An asparagine on one strand of the target, a lipocalin-like domain-containing protein from Rhizobium, is the meeting point for helices 2 and 3 of the starting design, an 86-residue minibinder. All structures and outcomes here are computed predictions, and none has been tested experimentally.

Target sequence: MHAKDLVGIWIIESFHMEDCATGRRTQPWGERPSGAVTFNPEGRMFALITPDGRSDPKTEADEAVAFRSMLAYSGQYRVEPPNRLVTTVDIAWFEPWVGSEQVRYCNLSGDSLTLTSAPLNMPQQNALMFAVVTWRREVASQCD

Starting binder: GLERSLAELRRLVDEYEAAPPEDRREVFRRILEEVREYNELAARLLARVGPDDEAGQRELAEALSEFSAIGRRLYKLTGSWWALFF

Folding the sequences together gives this model.
Amino acid sequence: MHAKDLVGIWIIESFHMEDCATGRRTQPWGERPSGAVTFNPEGRMFALITPDGRSDPKTEADEAVAFRSMLAYSGQYRVEPPNRLVTTVDIAWFEPWVGSEQVRYCNLSGDSLTLTSAPLNMPQQNALMFAVVTWRREVASQCD
Amino acid sequence: GLERSLAELRRLVDEYEAAPPEDRREVFRRILEEVREYNELAARLLARVGPDDEAGQRELAEALSEFSAIGRRLYKLTGSWWALFF
Repeated sequence: MHAKDLVGIWIIESFHMEDCATGRRTQPWGERPSGAVTFNPEGRMFALITPDGRSDPKTEADEAVAFRSMLAYSGQYRVEPPNRLVTTVDIAWFEPWVGSEQVRYCNLSGDSLTLTSAPLNMPQQNALMFAVVTWRREVASQCD
Repeated sequence: GLERSLAELRRLVDEYEAAPPEDRREVFRRILEEVREYNELAARLLARVGPDDEAGQRELAEALSEFSAIGRRLYKLTGSWWALFF
């Protein structure tokens, strides 16, 4: 696939983590997370994902939980054949990501895009897992 | 290997902790790169360990445990779990 195939606006359908050894799935952000990713022709992507069931934060502890349960970042993206999406991050909600590369593997079928991470050792789970995020291409509204 | 990657991660986290704030971003970027390398190596080991490979199973379990310790240390320094590893 090519970077041009990604161009557009994509709305999240689902997110889960999958255990590499057992195939067990968990949904750390609930059944219906909210989110969008855009890939523009100029080579910049934007991603924003929040979990299902967020409430208005009322305390600093609530704010900390909210910060830890989201993604918001942007950067220049490229596709390394056959399907390795690489973003050089220059804007992020989590400042330590600025200057890093974020890697996802693409499976594109029509208007459906699945992005998976490489295996990740999850310290809380003491297990290798990978993220699976599914997206649906947003159809543009009619404009004159 | 896994042992070399874990040693490098530990060294980088030491460097991160000691670094002045203006230098921490670059060190953290290198931590993220090494985490990716570690995860690839761990995934390869997992893929080749069979049920009768007690030594391989032990090697993997030790690596996951050592990485978890590094992860807890990073969480303490940065305040975030999953963003460090996703």

Each candidate edits the parent, the best binder so far, and its edits are carried forward only if it becomes the new parent.

## Candidate 1

Binder Ala42 to Ser changes a helix 2 residue lying against target Leu128, and Ala83 to Lys changes a terminal loop residue grazing target Phe94. Predicted binding is reduced. Ser42 hydrogen bonds to target Asn121, which loses its bond to binder Tyr38, while Lys83 only brushes target Arg68. Serine may disturb the polar network, although the edits are not separated.

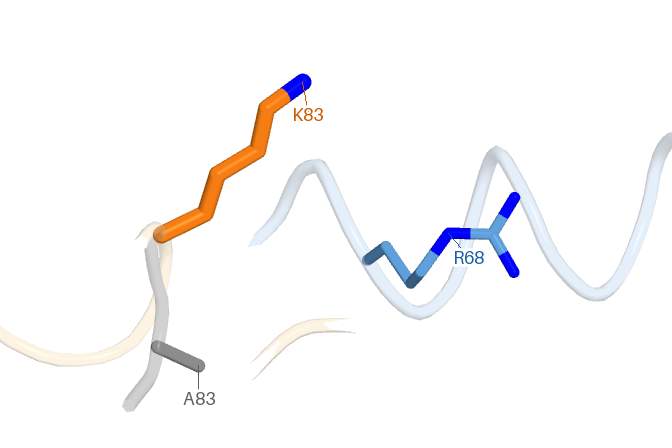
Ala83 to Lys near target Arg68, with the old binder overlaid on the new pose, the old side chain gray, the new orange and the target blue. In every panel, a dashed line is a polar contact in that particular model; the description keeps to bonds found in a majority of the models.

## Candidate 2

The binder edits are Arg29 to Lys and Leu84 to Phe. Arg29 skims target Gly99, and Leu84 has no consistent partner. Predicted binding is essentially unchanged, and the parent stays. Neither replacement adds a contact, which probably explains the tie.

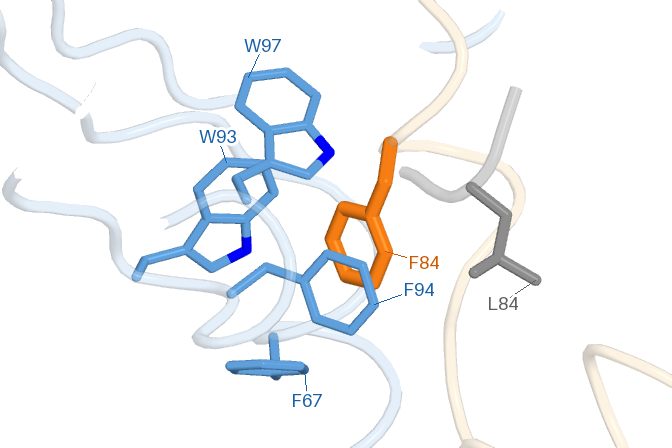
Leu84 to Phe, with target Phe67, Trp93, Phe94 and Trp97.

## Candidate 3

Binder Phe67 to Tyr alters a helix 3 ring resting on target Asn121 and Pro123. Gly79 to Asn alters a loop residue whose backbone hydrogen bonds to target Arg68. The result is a poorer predicted binder. Tyr67 loses Pro123 and Asn79 loses the backbone bond, either of which could be responsible.

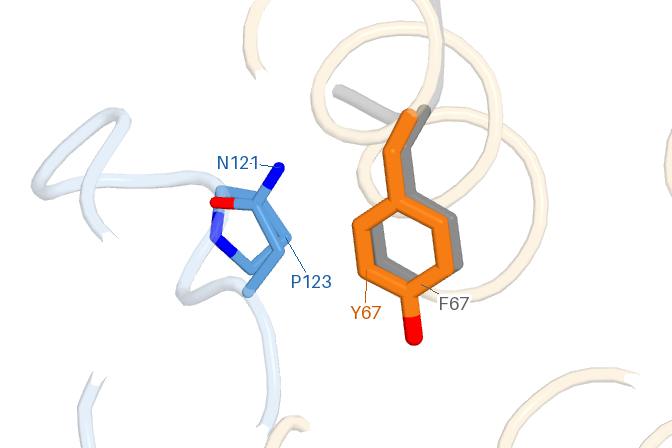
Phe67 to Tyr beside target Asn121 and Pro123.

## Candidate 4

The binder receives Glu3 to Gln, Arg29 to Gln and Leu46 to Ala. Glu3 makes no lasting contact, Arg29 grazes target Gly99, and Leu46, on helix 2, covers target Cys20, Ala21 and Leu128. Together the edits are predicted to weaken binding. Gln29 gains a hydrogen bond to the target's Val98 backbone, but Ala46 scarcely reaches Leu128. The lost hydrophobic packing may outweigh the new bond.

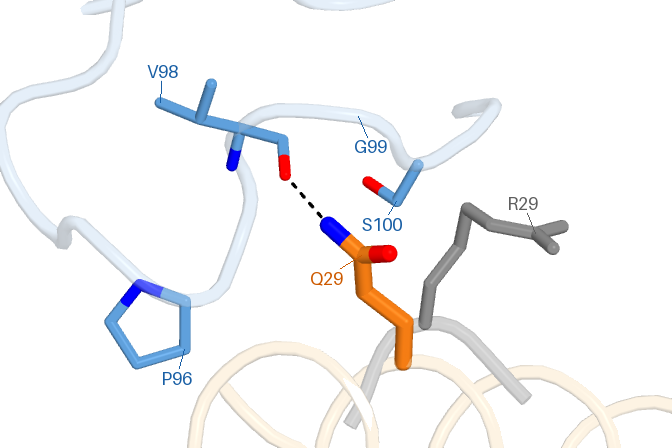
Arg29 to Gln, with target Pro96, Val98, Gly99 and Ser100.

## Candidate 5

The binder edits are Arg29 to Tyr, Leu64 to Asn and Phe86 to Leu. Arg29 brushes target Gly99, Leu64 on helix 3 meets target Asn121 and Ala127, and terminal Phe86 contacts target Leu71 and Ala131. The predicted loss is large. The binder can no longer be placed reliably, so contacts cannot identify the cause.

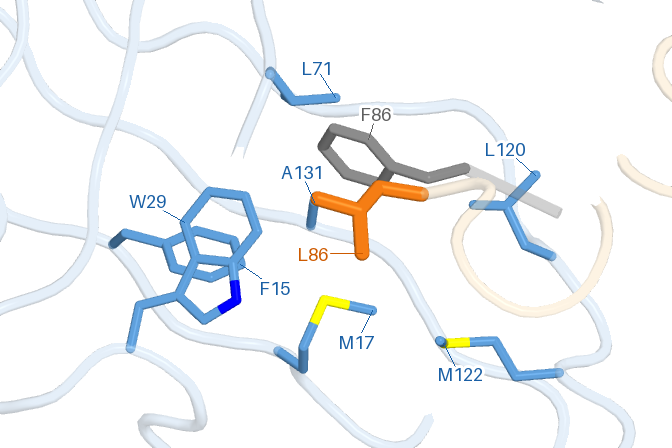
Phe86 to Leu among target residues including Met17, Leu71 and Ala131.

## Candidate 6

Binder Arg29 to His and Tyr75 to Glu replace residues in glancing contact with target Gly99 and Arg68, respectively. Predicted binding is improved, and this candidate becomes the parent. His29, on helix 2, lies against Gly99 and hydrogen bonds to the target backbone at Pro96 and Val98. Glu75 has no stable contact, while the backbone of binder Phe86 gains a bond to target Arg104. The compact, polar histidine ring plausibly suits exposed backbone, though its effect is not isolated.

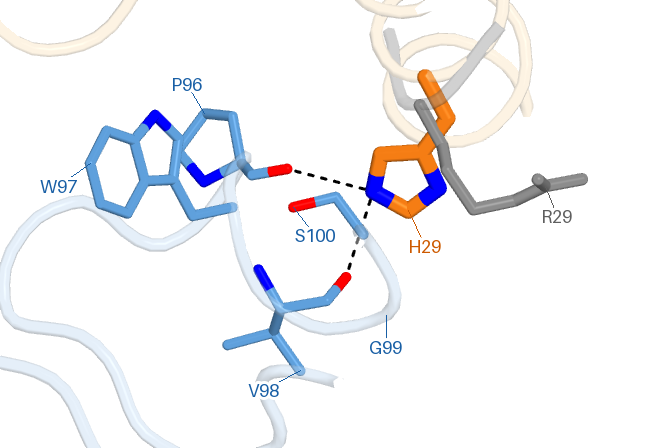
Arg29 to His beside the target segment from Pro96 to Ser100.

## Candidate 7

Binder Leu46 to Asp puts a charge where leucine meets target Cys20, Ala21 and Leu128. The edit is predicted to be damaging. Asp46 retains only Leu128. Like alanine earlier, it probably offers too little hydrocarbon to cover this nonpolar patch.

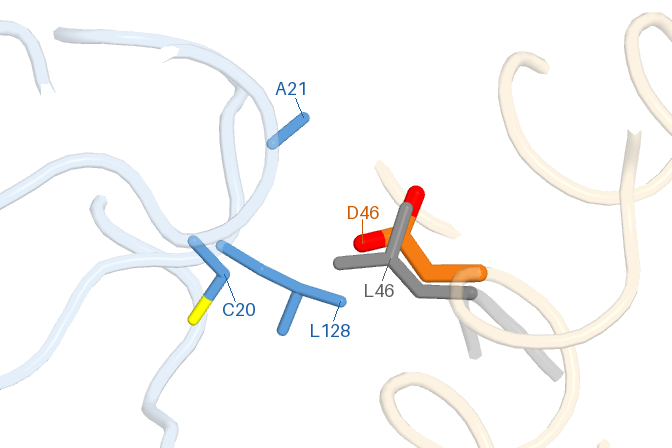
Leu46 to Asp, with target Cys20, Ala21 and Leu128.

## Candidate 8

On binder helix 2, Val27 to Ile changes a residue with no regular target contact, and Ala42 to Lys changes one facing target Leu128. This is a far poorer predicted binder, and no dependable complex emerges. A long, charged side chain may not fit where alanine sits, but Ile27 could also contribute.

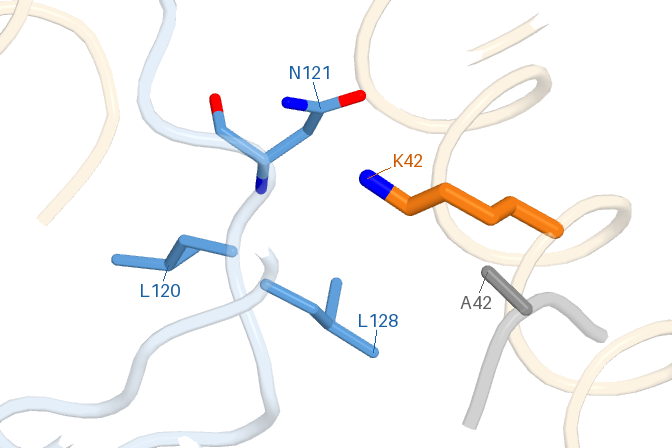
Ala42 to Lys, with target Leu120, Asn121 and Leu128.

## Candidate 9

Ser80 to Ile and Ala83 to Phe enlarge binder loop residues that touch target Phe94 and Trp93, respectively. The pair is predicted to strengthen binding and is carried forward. Ile80 spans target Phe67 and Phe94, and Phe83 settles among target Phe15, Pro28, Trp29 and Met122. Fuller burial of this aromatic-rich surface is the likely reason, with each edit's share unknown.

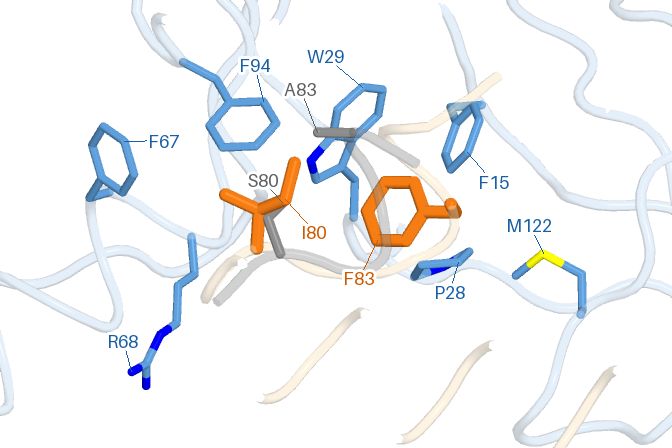
Ala83 to Phe and Ser80 to Ile near target Phe15, Trp29, Phe67 and Phe94, with the old binder overlaid on the new pose.

## Candidate 10

Binder Phe67 to Met replaces a ring touching target Asn121, and Leu84 to Lys replaces a side chain now lodged against target Trp29, Leu71 and Trp93. The edits are predicted to be tolerated, without gain, and are not kept. Met67 preserves the Asn121 contact. Lys84 retains Trp93 and hydrogen bonds to the target's Arg68 backbone, perhaps offsetting its lost packing.

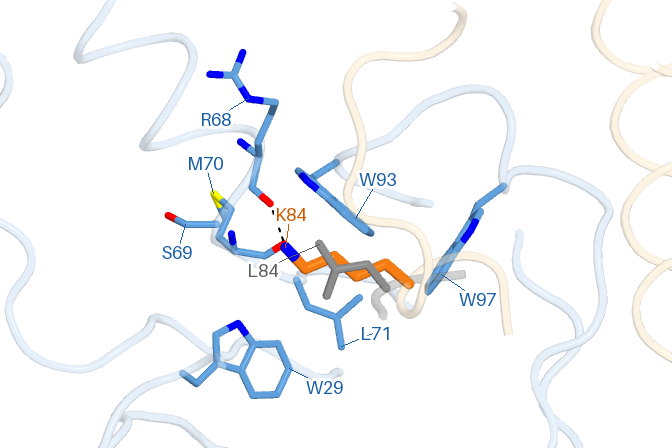
Leu84 to Lys, with target Trp29, Arg68, Leu71 and Trp93.

## Candidate 11

The binder edits are His29 to Arg, Leu46 to Asp and Phe83 to Ala. His29 bonds to target Pro96 and Val98, Leu46 covers the target's Cys20 patch, and Phe83 sits in the cluster around target Trp29. Predicted binding is sharply reduced. Arg29 lacks the backbone bonds, Asp46 holds only target Leu128, and Ala83 shifts to target Phe94 and Trp97. Losses at separate sites probably accumulate.

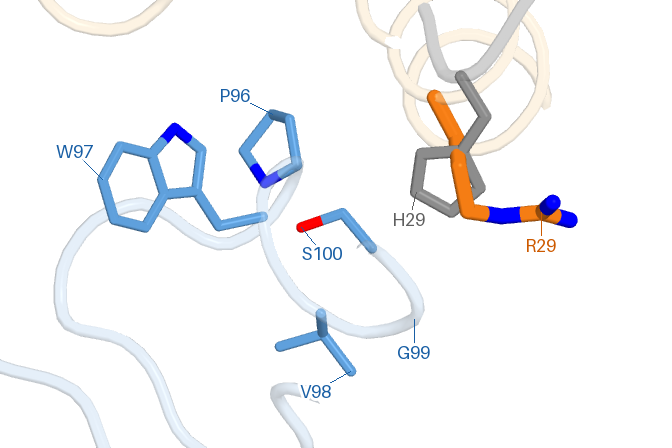
His29 to Arg beside the target segment from Pro96 to Ser100.

## Candidate 12

Binder Arg44 to Ala trims a helix 2 residue with no persistent target contact. Predicted binding is about the same, so the parent stands. Ala44 also lacks a partner, suggesting that this position contributes little to the interface.

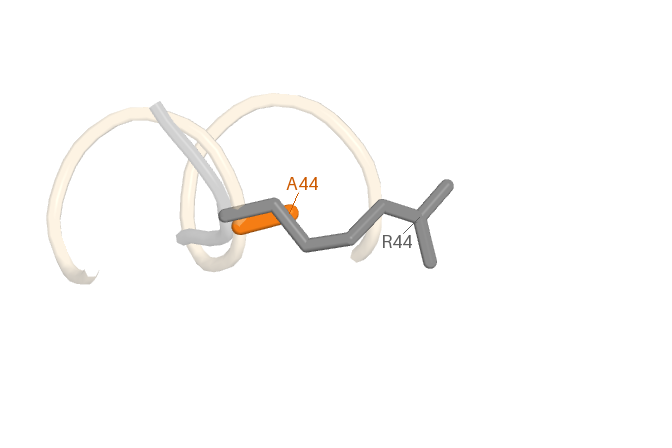
Arg44 to Ala, with no target residue near enough to show.

## Candidate 13

Binder Phe28 to Tyr adds a hydroxyl to a ring lying on target Phe94 and Pro96. Ser68 to Glu lengthens a helix 3 residue that touches target Pro123 and hydrogen bonds to target Asn126. The pair is predicted to be severely damaging. Tyr28 keeps the same partners, whereas Glu68 trades Asn126 for the backbone of target Gln124. Either the larger, charged glutamate or a hydroxyl against nonpolar surface may fit badly.

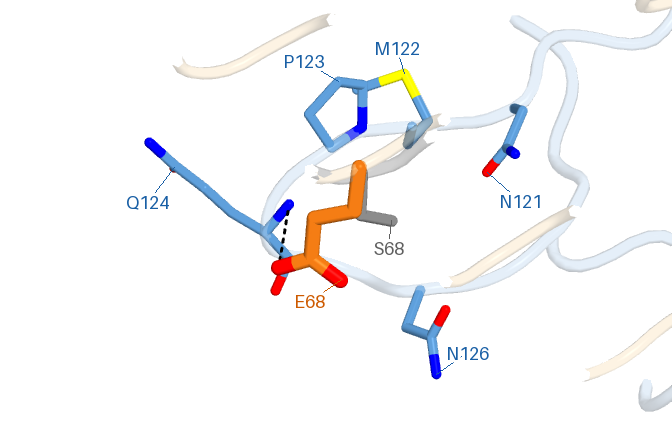
Ser68 to Glu, with target Asn121, Pro123, Gln124 and Asn126.

## Candidate 14

The binder receives Glu62 to Ser, Trp81 to Pro and Leu84 to Ile. Glu62 has no settled contact, Trp81 touches target Ser69, and Leu84 meets target Trp29, Leu71 and Trp93. This better predicted binder becomes the parent. Ser62 remains unengaged, Pro81 grazes target Arg68, Ile84 keeps leucine's partners, and binder Phe85 picks up target Phe94. These contacts do not clearly explain the gain, though proline may help shape the loop.

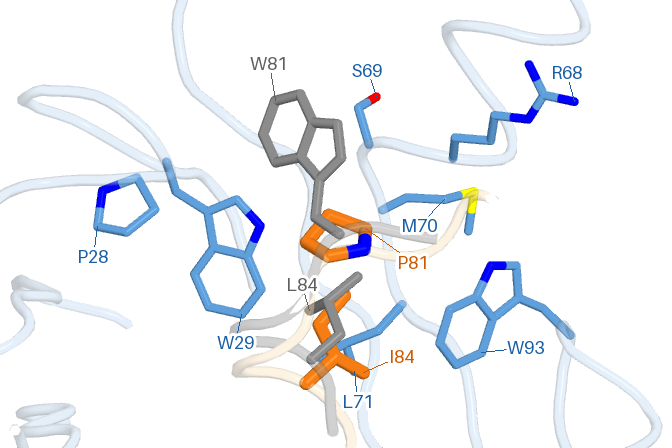
Leu84 to Ile and Trp81 to Pro, with target Trp29, Arg68, Ser69, Leu71 and Trp93.

## Candidate 15

Binder Val35 to Ile enlarges a helix 2 residue that does not regularly touch the target. The result is a predicted loss. Ile35 makes no consistent contact either, so the interface offers no explanation.

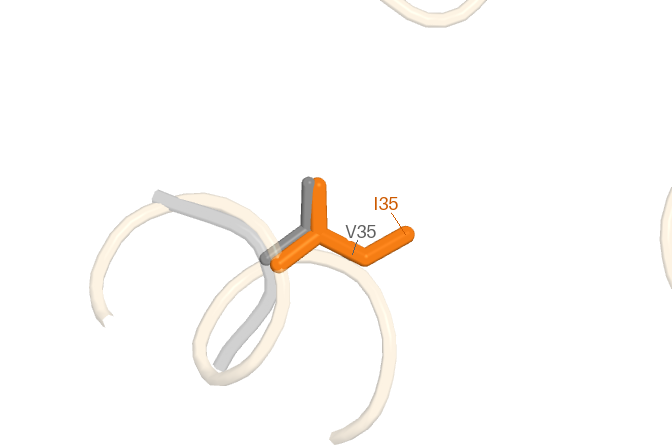
Val35 to Ile, with no target residue close enough to appear.

## Candidate 16

Binder Trp82 to Leu removes a loop ring that rests on target Met122 and Pro123 and hydrogen bonds to the target's Asn121 backbone. The edit is predicted to be advantageous and is kept. Leu82 only skims Pro123, and binder Phe86 loses target Leu120. Contacts do not account for the gain; a smaller side chain might ease crowding.

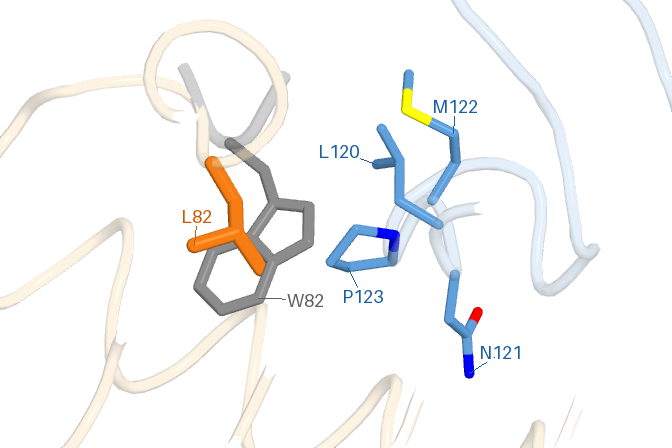
Trp82 to Leu beside target Leu120, Asn121, Met122 and Pro123.

## Candidate 17

Binder His29 to Met replaces the ring bonded to target Pro96 and Val98. Leu64 to Ile alters a residue that contacts target Asn121 and Leu128, with a backbone hydrogen bond to the former. The edits are predicted to weaken binding greatly. Met29 touches Pro96 without hydrogen bonding, Ile64 moves to target Asn126 and Ala127, and binder Ser65 loses its backbone bond to Asn126. The loss of hydrogen bonds on both helices is the likely cause.

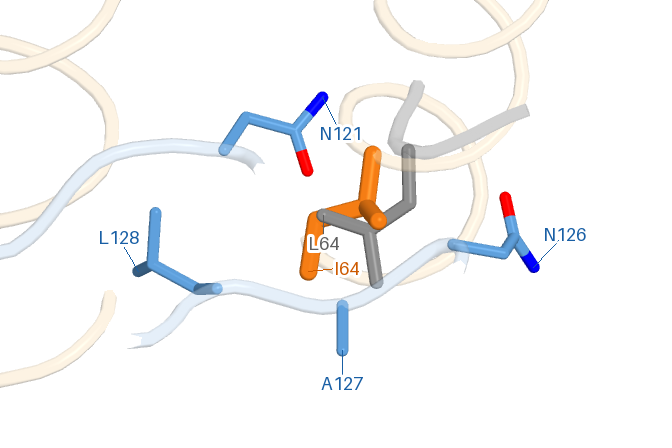
Leu64 to Ile, with target Asn121, Asn126, Ala127 and Leu128.

## The final design

Candidate 16 is the best overall, a far better predicted binder than the start, with a confidently modelled interface. It carries Arg29 to His, Glu62 to Ser, Tyr75 to Glu, Ser80 to Ile, Trp81 to Pro, Trp82 to Leu, Ala83 to Phe and Leu84 to Ile.

Final binder: GLERSLAELRRLVDEYEAAPPEDRREVFHRILEEVREYNELAARLLARVGPDDEAGQRELASALSEFSAIGRRLEKLTGIPLFIFF

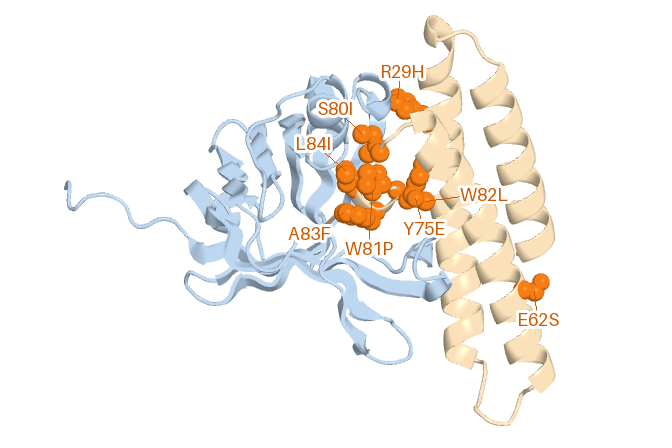
The final complex, with the target pale blue, the binder pale orange and side chains that differ from the start as orange spheres.

## What the target favors

On binder helix 2, the predictions favor Arg25 in a salt bridge with target Glu95, Phe28 against target Phe94 and Pro96, and a compact hydrogen bonding residue, His29, at the adjoining target backbone. Small Ala42 and larger, nonpolar Leu46 cover the patch around target Leu128. Binder Tyr38, Asn39, Leu64 and small, polar Ser68 surround target Asn121 with hydrogen bonds.

In the binder loop, they favor hydrophobic side chains, with Ile80, Phe83, Ile84 and Phe85 covering the surface around target Trp29, Trp93 and Phe94. Bulk is not always preferred, since leucine does better than tryptophan at binder position 82.

The predictions argue directly against Asp46 and Ile35 in the binder. Less certainly, because these edits come in combinations, they discourage serine or lysine at 42, glutamate at 68, and replacing His29, Leu64 or Phe83.